Interviewer: What is the target, and where is its site?

Designer: It is a DUF3861 domain-containing protein. The site spans a helical face, neighboring loops and a short stretch of strand. All structures and outcomes here come from computer prediction, and none from measurement.

Interviewer: The target sequence is MPGHRFRITVEALNDRKGDPVDKAPLSFEVENHDDILGIVERIKSREDLNFGEDKSAAFAVGLKLFSEVMIENRKHPVFAPLREAFKEFMVGLKKGPQQ

The starting design, an 84-residue minibinder, is QSVYEIVESFLFEDPKEVAEDVEFIAAVSDSDEYVIEFILQLFREEKYPLKSKESPKELYKELKKKLPDYAKDIESLYEEVKNE

In silico complex, binder last:
């Protein structure tokens, strides 16, 4: 089953002093087994998270991009300290709020 | 990277380790369809024997243990592939 394909672009706007940055944007294409844009909308709709629109999008996009690399490189030692905690985090996130 | 390519990376792993990895993938994924396709391809990889010399039946048992929410799907897929 082919994945969903996306183009990701990161454009620097201002530095920490507020000065404009004149650099070419970073752009790259990825494949994700989930529809990232659909996940963005679901995260935005989560009243229990309440991150705001832009932060919800950043959270969802970051989460799916990072986790896809983990799936594709599951034995890489860089992930070893995080693997169990990340699984528990994802299970909790997907279940939603608990009382 | 396609499900088939990821499944090929499981070559030479024992069934318990494979089931743990599938459990992780299922936790990360928001698509039951993706998880089900992944399991189907694992059962079909009998052409590429897993590291262990145990039968596909051992993989079946470990998957049901680690993925109870998918137990009925796992049973149906296992029977389907056995009859191919």
């Amino acid at each position: 089953m082919p994945g969903h394909r996306f183009r990701i672009t990161v454009e620097a706007l201002n530095d920490r002093k507020g000065d404009p940055v004149d650099k070419a944007p970073l752009s790259f294409e990825v494949e994700n087994h989930d529809d990232i844009l659909g996940i963005v909308e679901r995260i935005k709709s989560r009243e229990d998270l309440n991150f705001g629109e832009d932060k919800s999008a950043a959270f969802a996009v970051g989460l799916k991009l990072f986790s896809e690399v983990m799936i594709e490189n599951r034995k890489h030692p860089v992930f070893a300290p995080l693997r169990e905690a990340f699984k528990e985090f994802m299970v909790g996130l997907k279940k939603g709020p608990q009382q | 990277q396609s499900v088939y390519e990821i499944v090929e990376s499981f070559l030479f792993e024992d069934p318990k380790e494979v089931a743990e990895d599938v459990e992780f993938i299922a936790a990360v994924s928001d698509s039951d369809e993706y998880v089900i396709e992944f399991i189907l391809q694992l059962f079909r990889e009998e052409k590429y024997p897993l590291k262990s010399k145990e039968s596909p039946k051992e993989l079946y048992k470990e998957l049901k243990k680690k993925l109870p929410d998918y137990a009925k799907d796992i049973e149906s897929l296992y029977e389907e592939v056995k009859n191919e």

What happens with V3I/F38L in the binder?

Designer: Neither V3 in helix 1 nor F38 in helix 3 holds a steady target contact. The pair is expected to help and becomes the baseline. I3 grazes target M1, while L38 still has no lasting partner. The gain could come from either substitution.

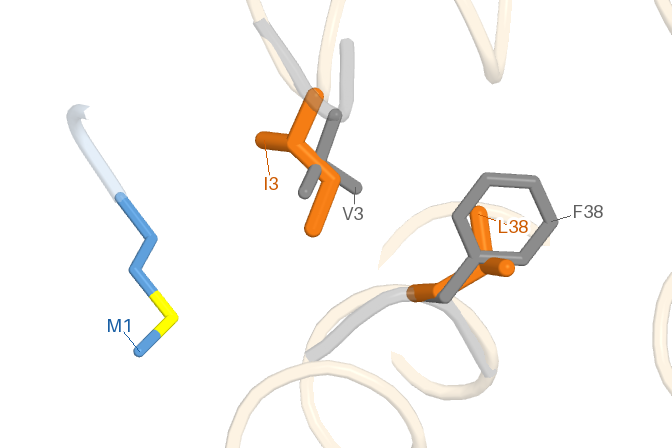
V3I/F38L with target M1, showing old side chains in gray, new ones in orange and target residues in blue. The close-ups each come from a single predicted structure, whose polar contacts are dashed; the discussion ignores those that don't recur across predictions.

Interviewer: What about E13M?

Designer: This loop glutamate forms salt bridges with target R74 and K75. Replacing it makes no real difference to the prediction, so the baseline stays. Methionine only brushes K75, suggesting those bridges add little, as is common for charges exposed to water.

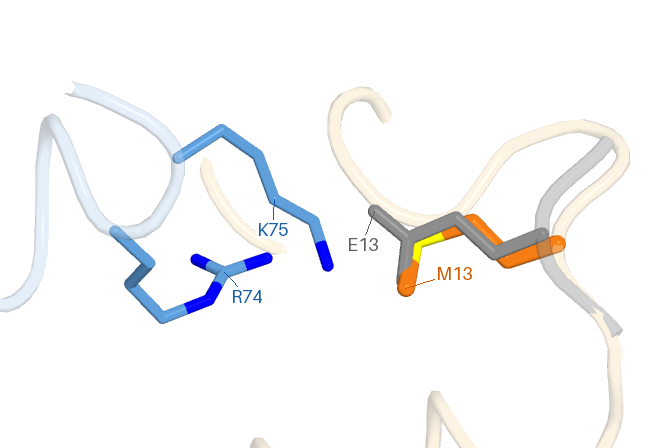
E13M with target R74 and K75.

Interviewer: And F24E, in helix 2?

Designer: The ring rests against target M70, R83, F86 and K87. The calculation disfavors glutamate, and F24 is kept. E24 pairs with R83 but loses the packing. A salt bridge apparently cannot replace a ring covering nonpolar side chains and the carbon stems of basic ones.

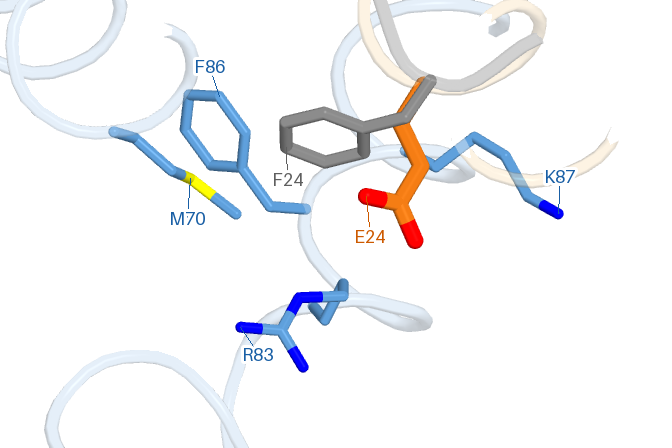
F24E with target M70, R83, F86 and K87.

Interviewer: How does A27Y fare?

Designer: A27, in the same helix, hydrogen-bonds to target K94 through its backbone. Tyrosine is expected to hurt and is dropped. It keeps that bond and reaches target K87 and V91, while binder E23 stops leaning on K87. The ring may crowd a close approach.

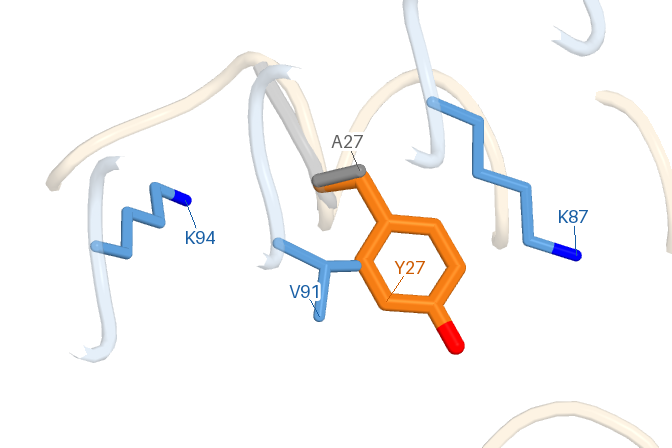
A27Y with target K87, V91 and K94.

Interviewer: What does A27T do?

Designer: Against alanine, with its backbone bond to target K94, the prediction is about level, so A27 stays. Threonine keeps the bond and touches target K87, though binder E23 loses its packing there and binder F24 leaves target F86. A modest side chain seems to fit without adding value.

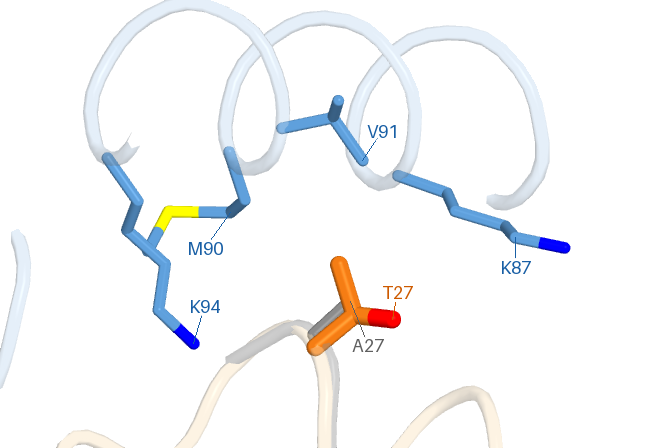
A27T with target K87, M90, V91 and K94.

Interviewer: And A27P?

Designer: This again replaces the alanine bonded to target K94. It is disfavored by the calculation and set aside. The bond survives and proline meets target M90 and V91, but binder E23 and S29 lose packing against target K87 and H33, respectively. Proline lacks an amide hydrogen and may distort the helix.

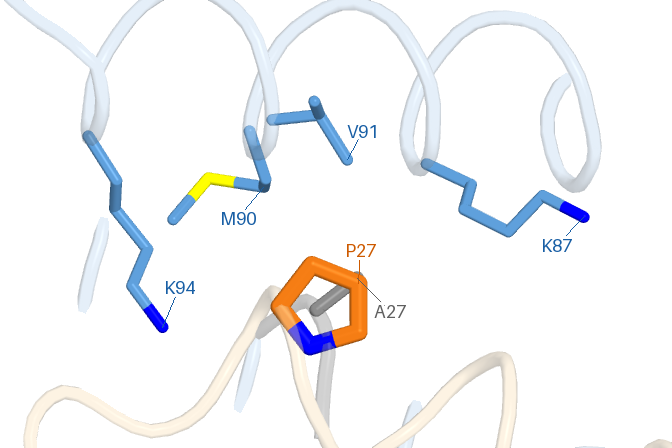
A27P with target K87, M90, V91 and K94.

Interviewer: What comes of reversing a charge with E33K?

Designer: Binder E33, in helix 3, only skims target M1. Lysine is expected to hurt, so glutamate remains. Yet K33 lies against M1, and binder Q1 and I3 gain backbone hydrogen bonds to the target. The contacts do not explain this result.

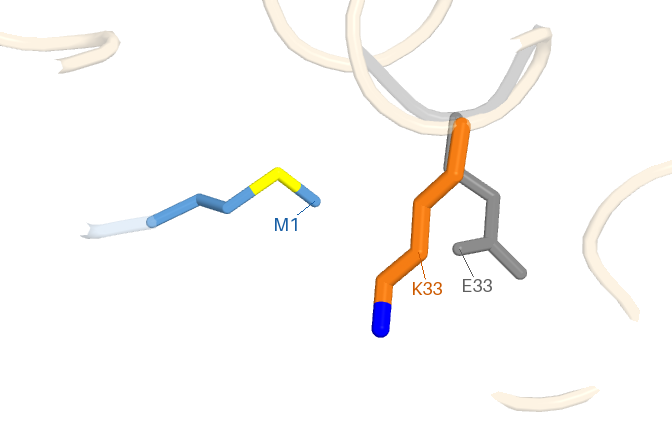
E33K with target M1.

Interviewer: What about Q1S, at the binder's N-terminus?

Designer: Q1 sits against target E72 and bonds to it through the backbone. The calculation favors serine, which joins the baseline. S1 hydrogen-bonds to target E72, and through its backbone to E68 and E31, while binder I3 gains a backbone bond with target M1. A smaller residue probably lets the terminus settle closer, even though binder E5 now nears the like charges of E31 and E72.

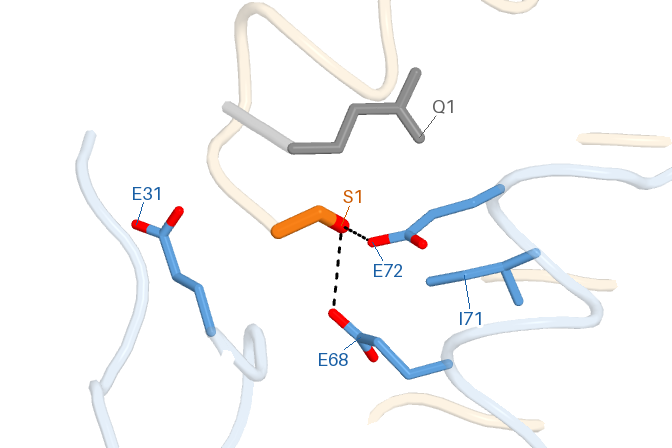
Q1S with target E31, E68, I71 and E72.

Interviewer: How about F10M, in helix 1?

Designer: F10 lies along target R74. The predicted outcome is essentially unchanged, and phenylalanine stays. Methionine covers R74 too, with some contacts gained and lost elsewhere, so a flexible nonpolar side chain seems able to do the ring's job.

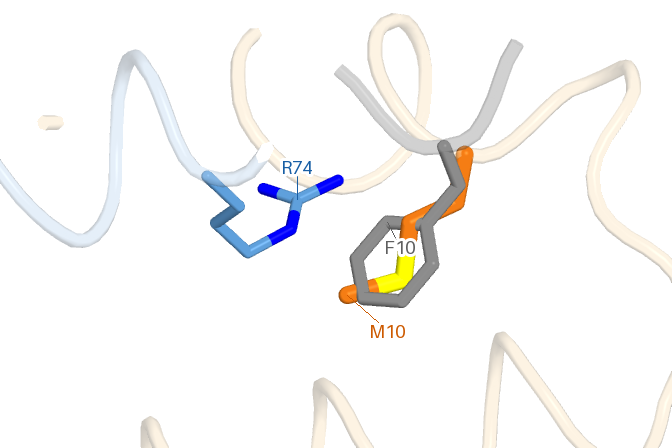
F10M with target R74.

Interviewer: And F10D?

Designer: Here aspartate replaces the ring against target R74. It is expected to hurt greatly and is discarded. The binder has no reliable modelled placement, so new contacts cannot be read. The position likely needs nonpolar bulk, which an opposite charge cannot supply.

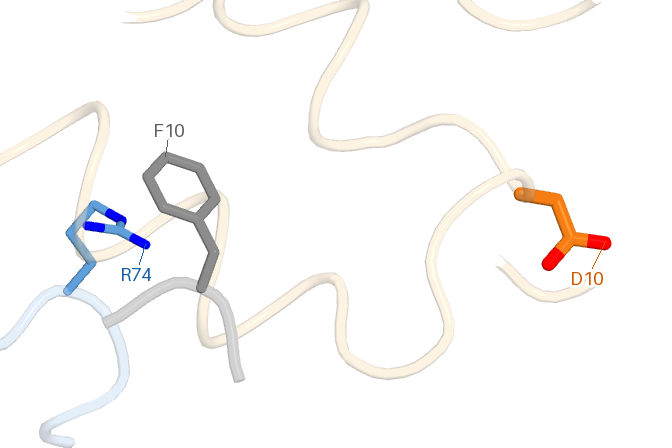
F10D, overlaid on the earlier design's pose, with target R74.

Interviewer: What happens with D30L?

Designer: D30, in the loop after helix 2, makes a salt bridge with target R42, touches I39 and bonds to D34 through its backbone. Leucine is disfavored, leaving the baseline as it is. It keeps the backbone bond and contacts I39 and R42, while binder S29 loses packing against target H33. Leucine's contacts may be too little to repay the lost bridge.

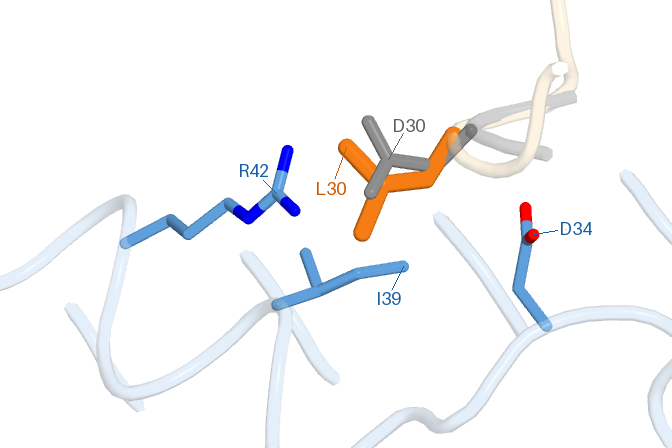
D30L with target D34, I39 and R42.

Interviewer: What about D21F, in helix 2?

Designer: D21 nestles against target R74 and forms salt bridges with it and R83. The calculation strongly disfavors the substitution, so D21 stays. Phenylalanine touches target I71 and R74, but those bridges vanish, and binder S1 loses hydrogen bonds to target E31, E68 and E72. Removing a charge between arginines plausibly unsettles the wider interface.

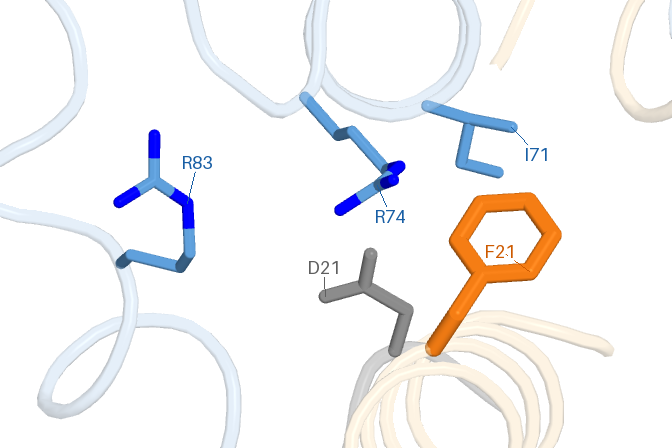
D21F with target I71, R74 and R83.

Interviewer: And Y34R, in the binder's helix 3?

Designer: The tyrosine leans on target H33. Arginine is expected to hurt badly and is not adopted. It still touches H33 and adds a salt bridge to target E68, but binder S1 and I3 lose their backbone bonds with target E31 and M1, respectively. The ring may help hold the binder's N-terminus in position.

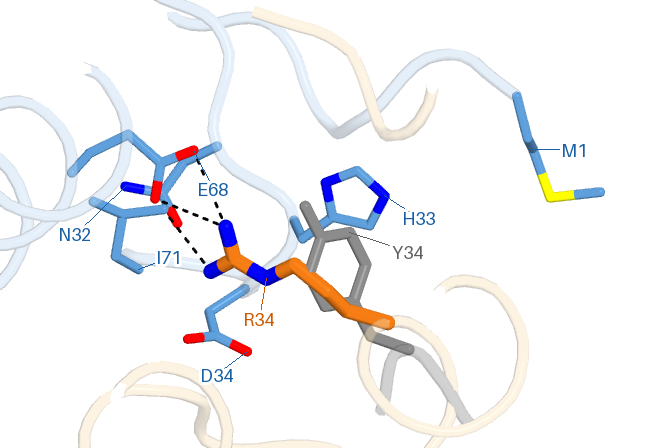
Y34R with target M1, N32, H33, D34, E68 and I71.

Interviewer: How does S1D compare?

Designer: S1 hydrogen-bonds to target E31, E68 and E72. Aspartate is disfavored by the calculation, and serine remains. Those bonds disappear, as does binder I3's bond to target M1, and D1 sits near E31. Repulsion from this acidic patch is the likely cause.

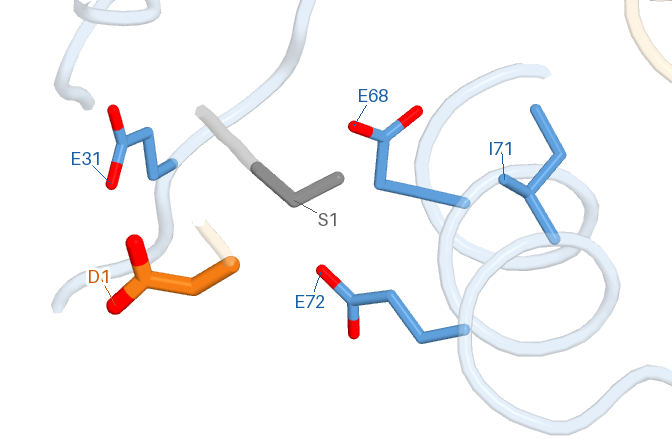
S1D with target E31, E68, I71 and E72.

Interviewer: What does D30Y do?

Designer: It replaces the aspartate that pairs with target R42 and contacts I39 and D34. This design is expected to help and becomes the baseline. Tyrosine keeps the backbone bond to D34 and spreads across I39, R42 and K94, while binder S31 also bonds to D34. Unlike leucine it reaches K94, so its broader coverage may outweigh the lost salt bridge.

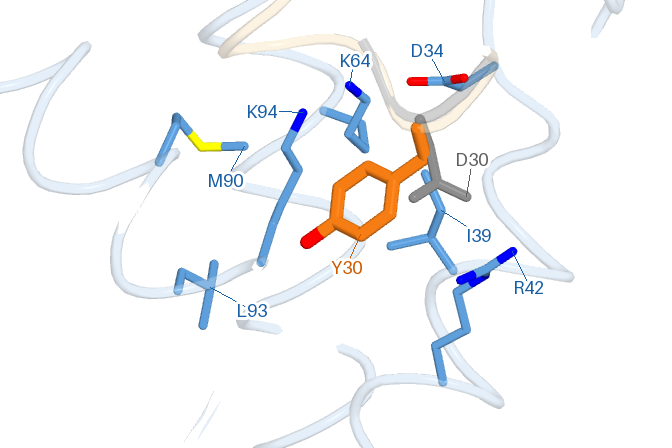
D30Y with target D34, I39, R42, K64, M90, L93 and K94.

Interviewer: What about F24T/S29D?

Designer: F24 now covers target M70, I71, R83, F86 and K87, and the loop residue S29 bonds to target H33 and K94. The pair is heavily disfavored and is dropped. T24 scarcely reaches M70, and binder D21 loses its bridge to R83. D29 keeps serine's bonds but brings a like charge near target D34. Lost packing and repulsion could both contribute, and this design cannot separate them.

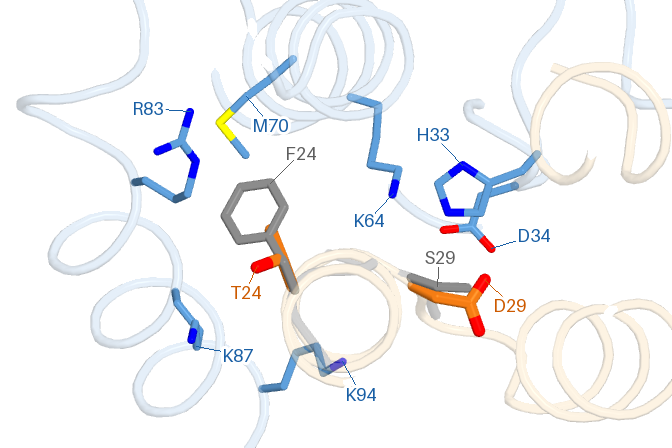
F24T/S29D with target H33, D34, K64, M70, R83, K87 and K94.

Interviewer: And S1G?

Designer: Serine bonds to target E31 and E68 through its backbone and to E72 through its hydroxyl. The calculation has no clear preference, so S1 stays. Glycine bonds to the same residues using backbone alone, which suggests the hydroxyl is dispensable.

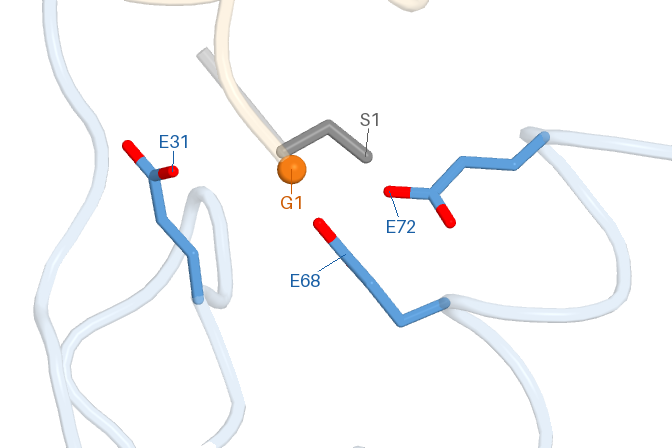
S1G with target E31, E68 and E72.

Interviewer: How does D21Q/Y30V fare?

Designer: D21 forms salt bridges with target R74, K75 and R83, while Y30 covers target I39, R42 and K94. Together the substitutions are expected to hurt severely, and neither is kept. Q21 hydrogen-bonds to target I71 and R83 but has no charge for salt bridges. V30 stays by target D34 and I39 but falls short of R42 and K94. Either loss, or both, could be responsible.

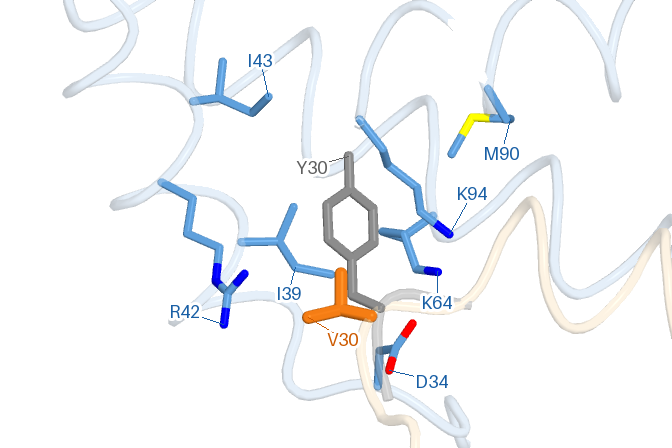
Y30V with target D34, I39, R42, I43, K64, M90 and K94.

Interviewer: Which design is best overall?

Designer: The one carrying Q1S/V3I/D30Y/F38L. The calculation favors it greatly over the start and is confident of its interface. Its sequence is SSIYEIVESFLFEDPKEVAEDVEFIAAVSYSDEYVIELILQLFREEKYPLKSKESPKELYKELKKKLPDYAKDIESLYEEVKNE

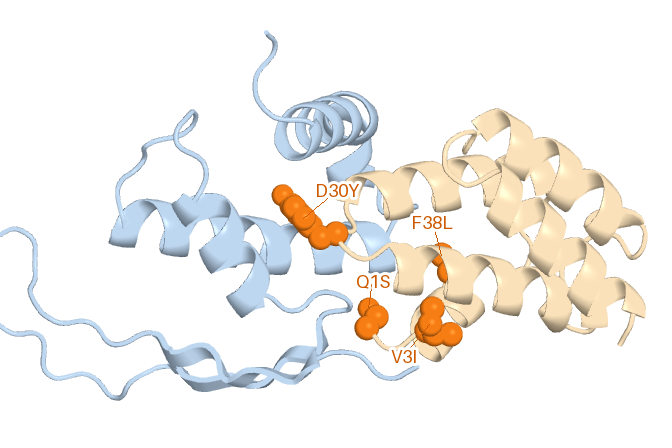
The final complex, with the target pale blue, the binder pale orange and side chains that differ from the start as orange spheres.

Interviewer: What does this target want from a binder?

Designer: The predictions favor a helix carrying an acid at binder position 21, facing target R74, K75 and R83, and a large nonpolar side chain at 24, over target M70, I71 and F86. Alanine or threonine suits 27, whose backbone meets target K94.

Around that helix, they favor phenylalanine or methionine at binder position 10 against target R74, tyrosine at 30 across target I39, R42 and K94, and tyrosine at 34 beside target H33. Serine or glycine at position 1 lets the backbone bond to the target's acidic patch.

They disfavor an acid at binder positions 1, 10 or 24, phenylalanine at 21, tyrosine or proline at 27, leucine at 30, lysine at 33 and arginine at 34. In these predictions, a new salt bridge does not make up for losing a well-placed ring.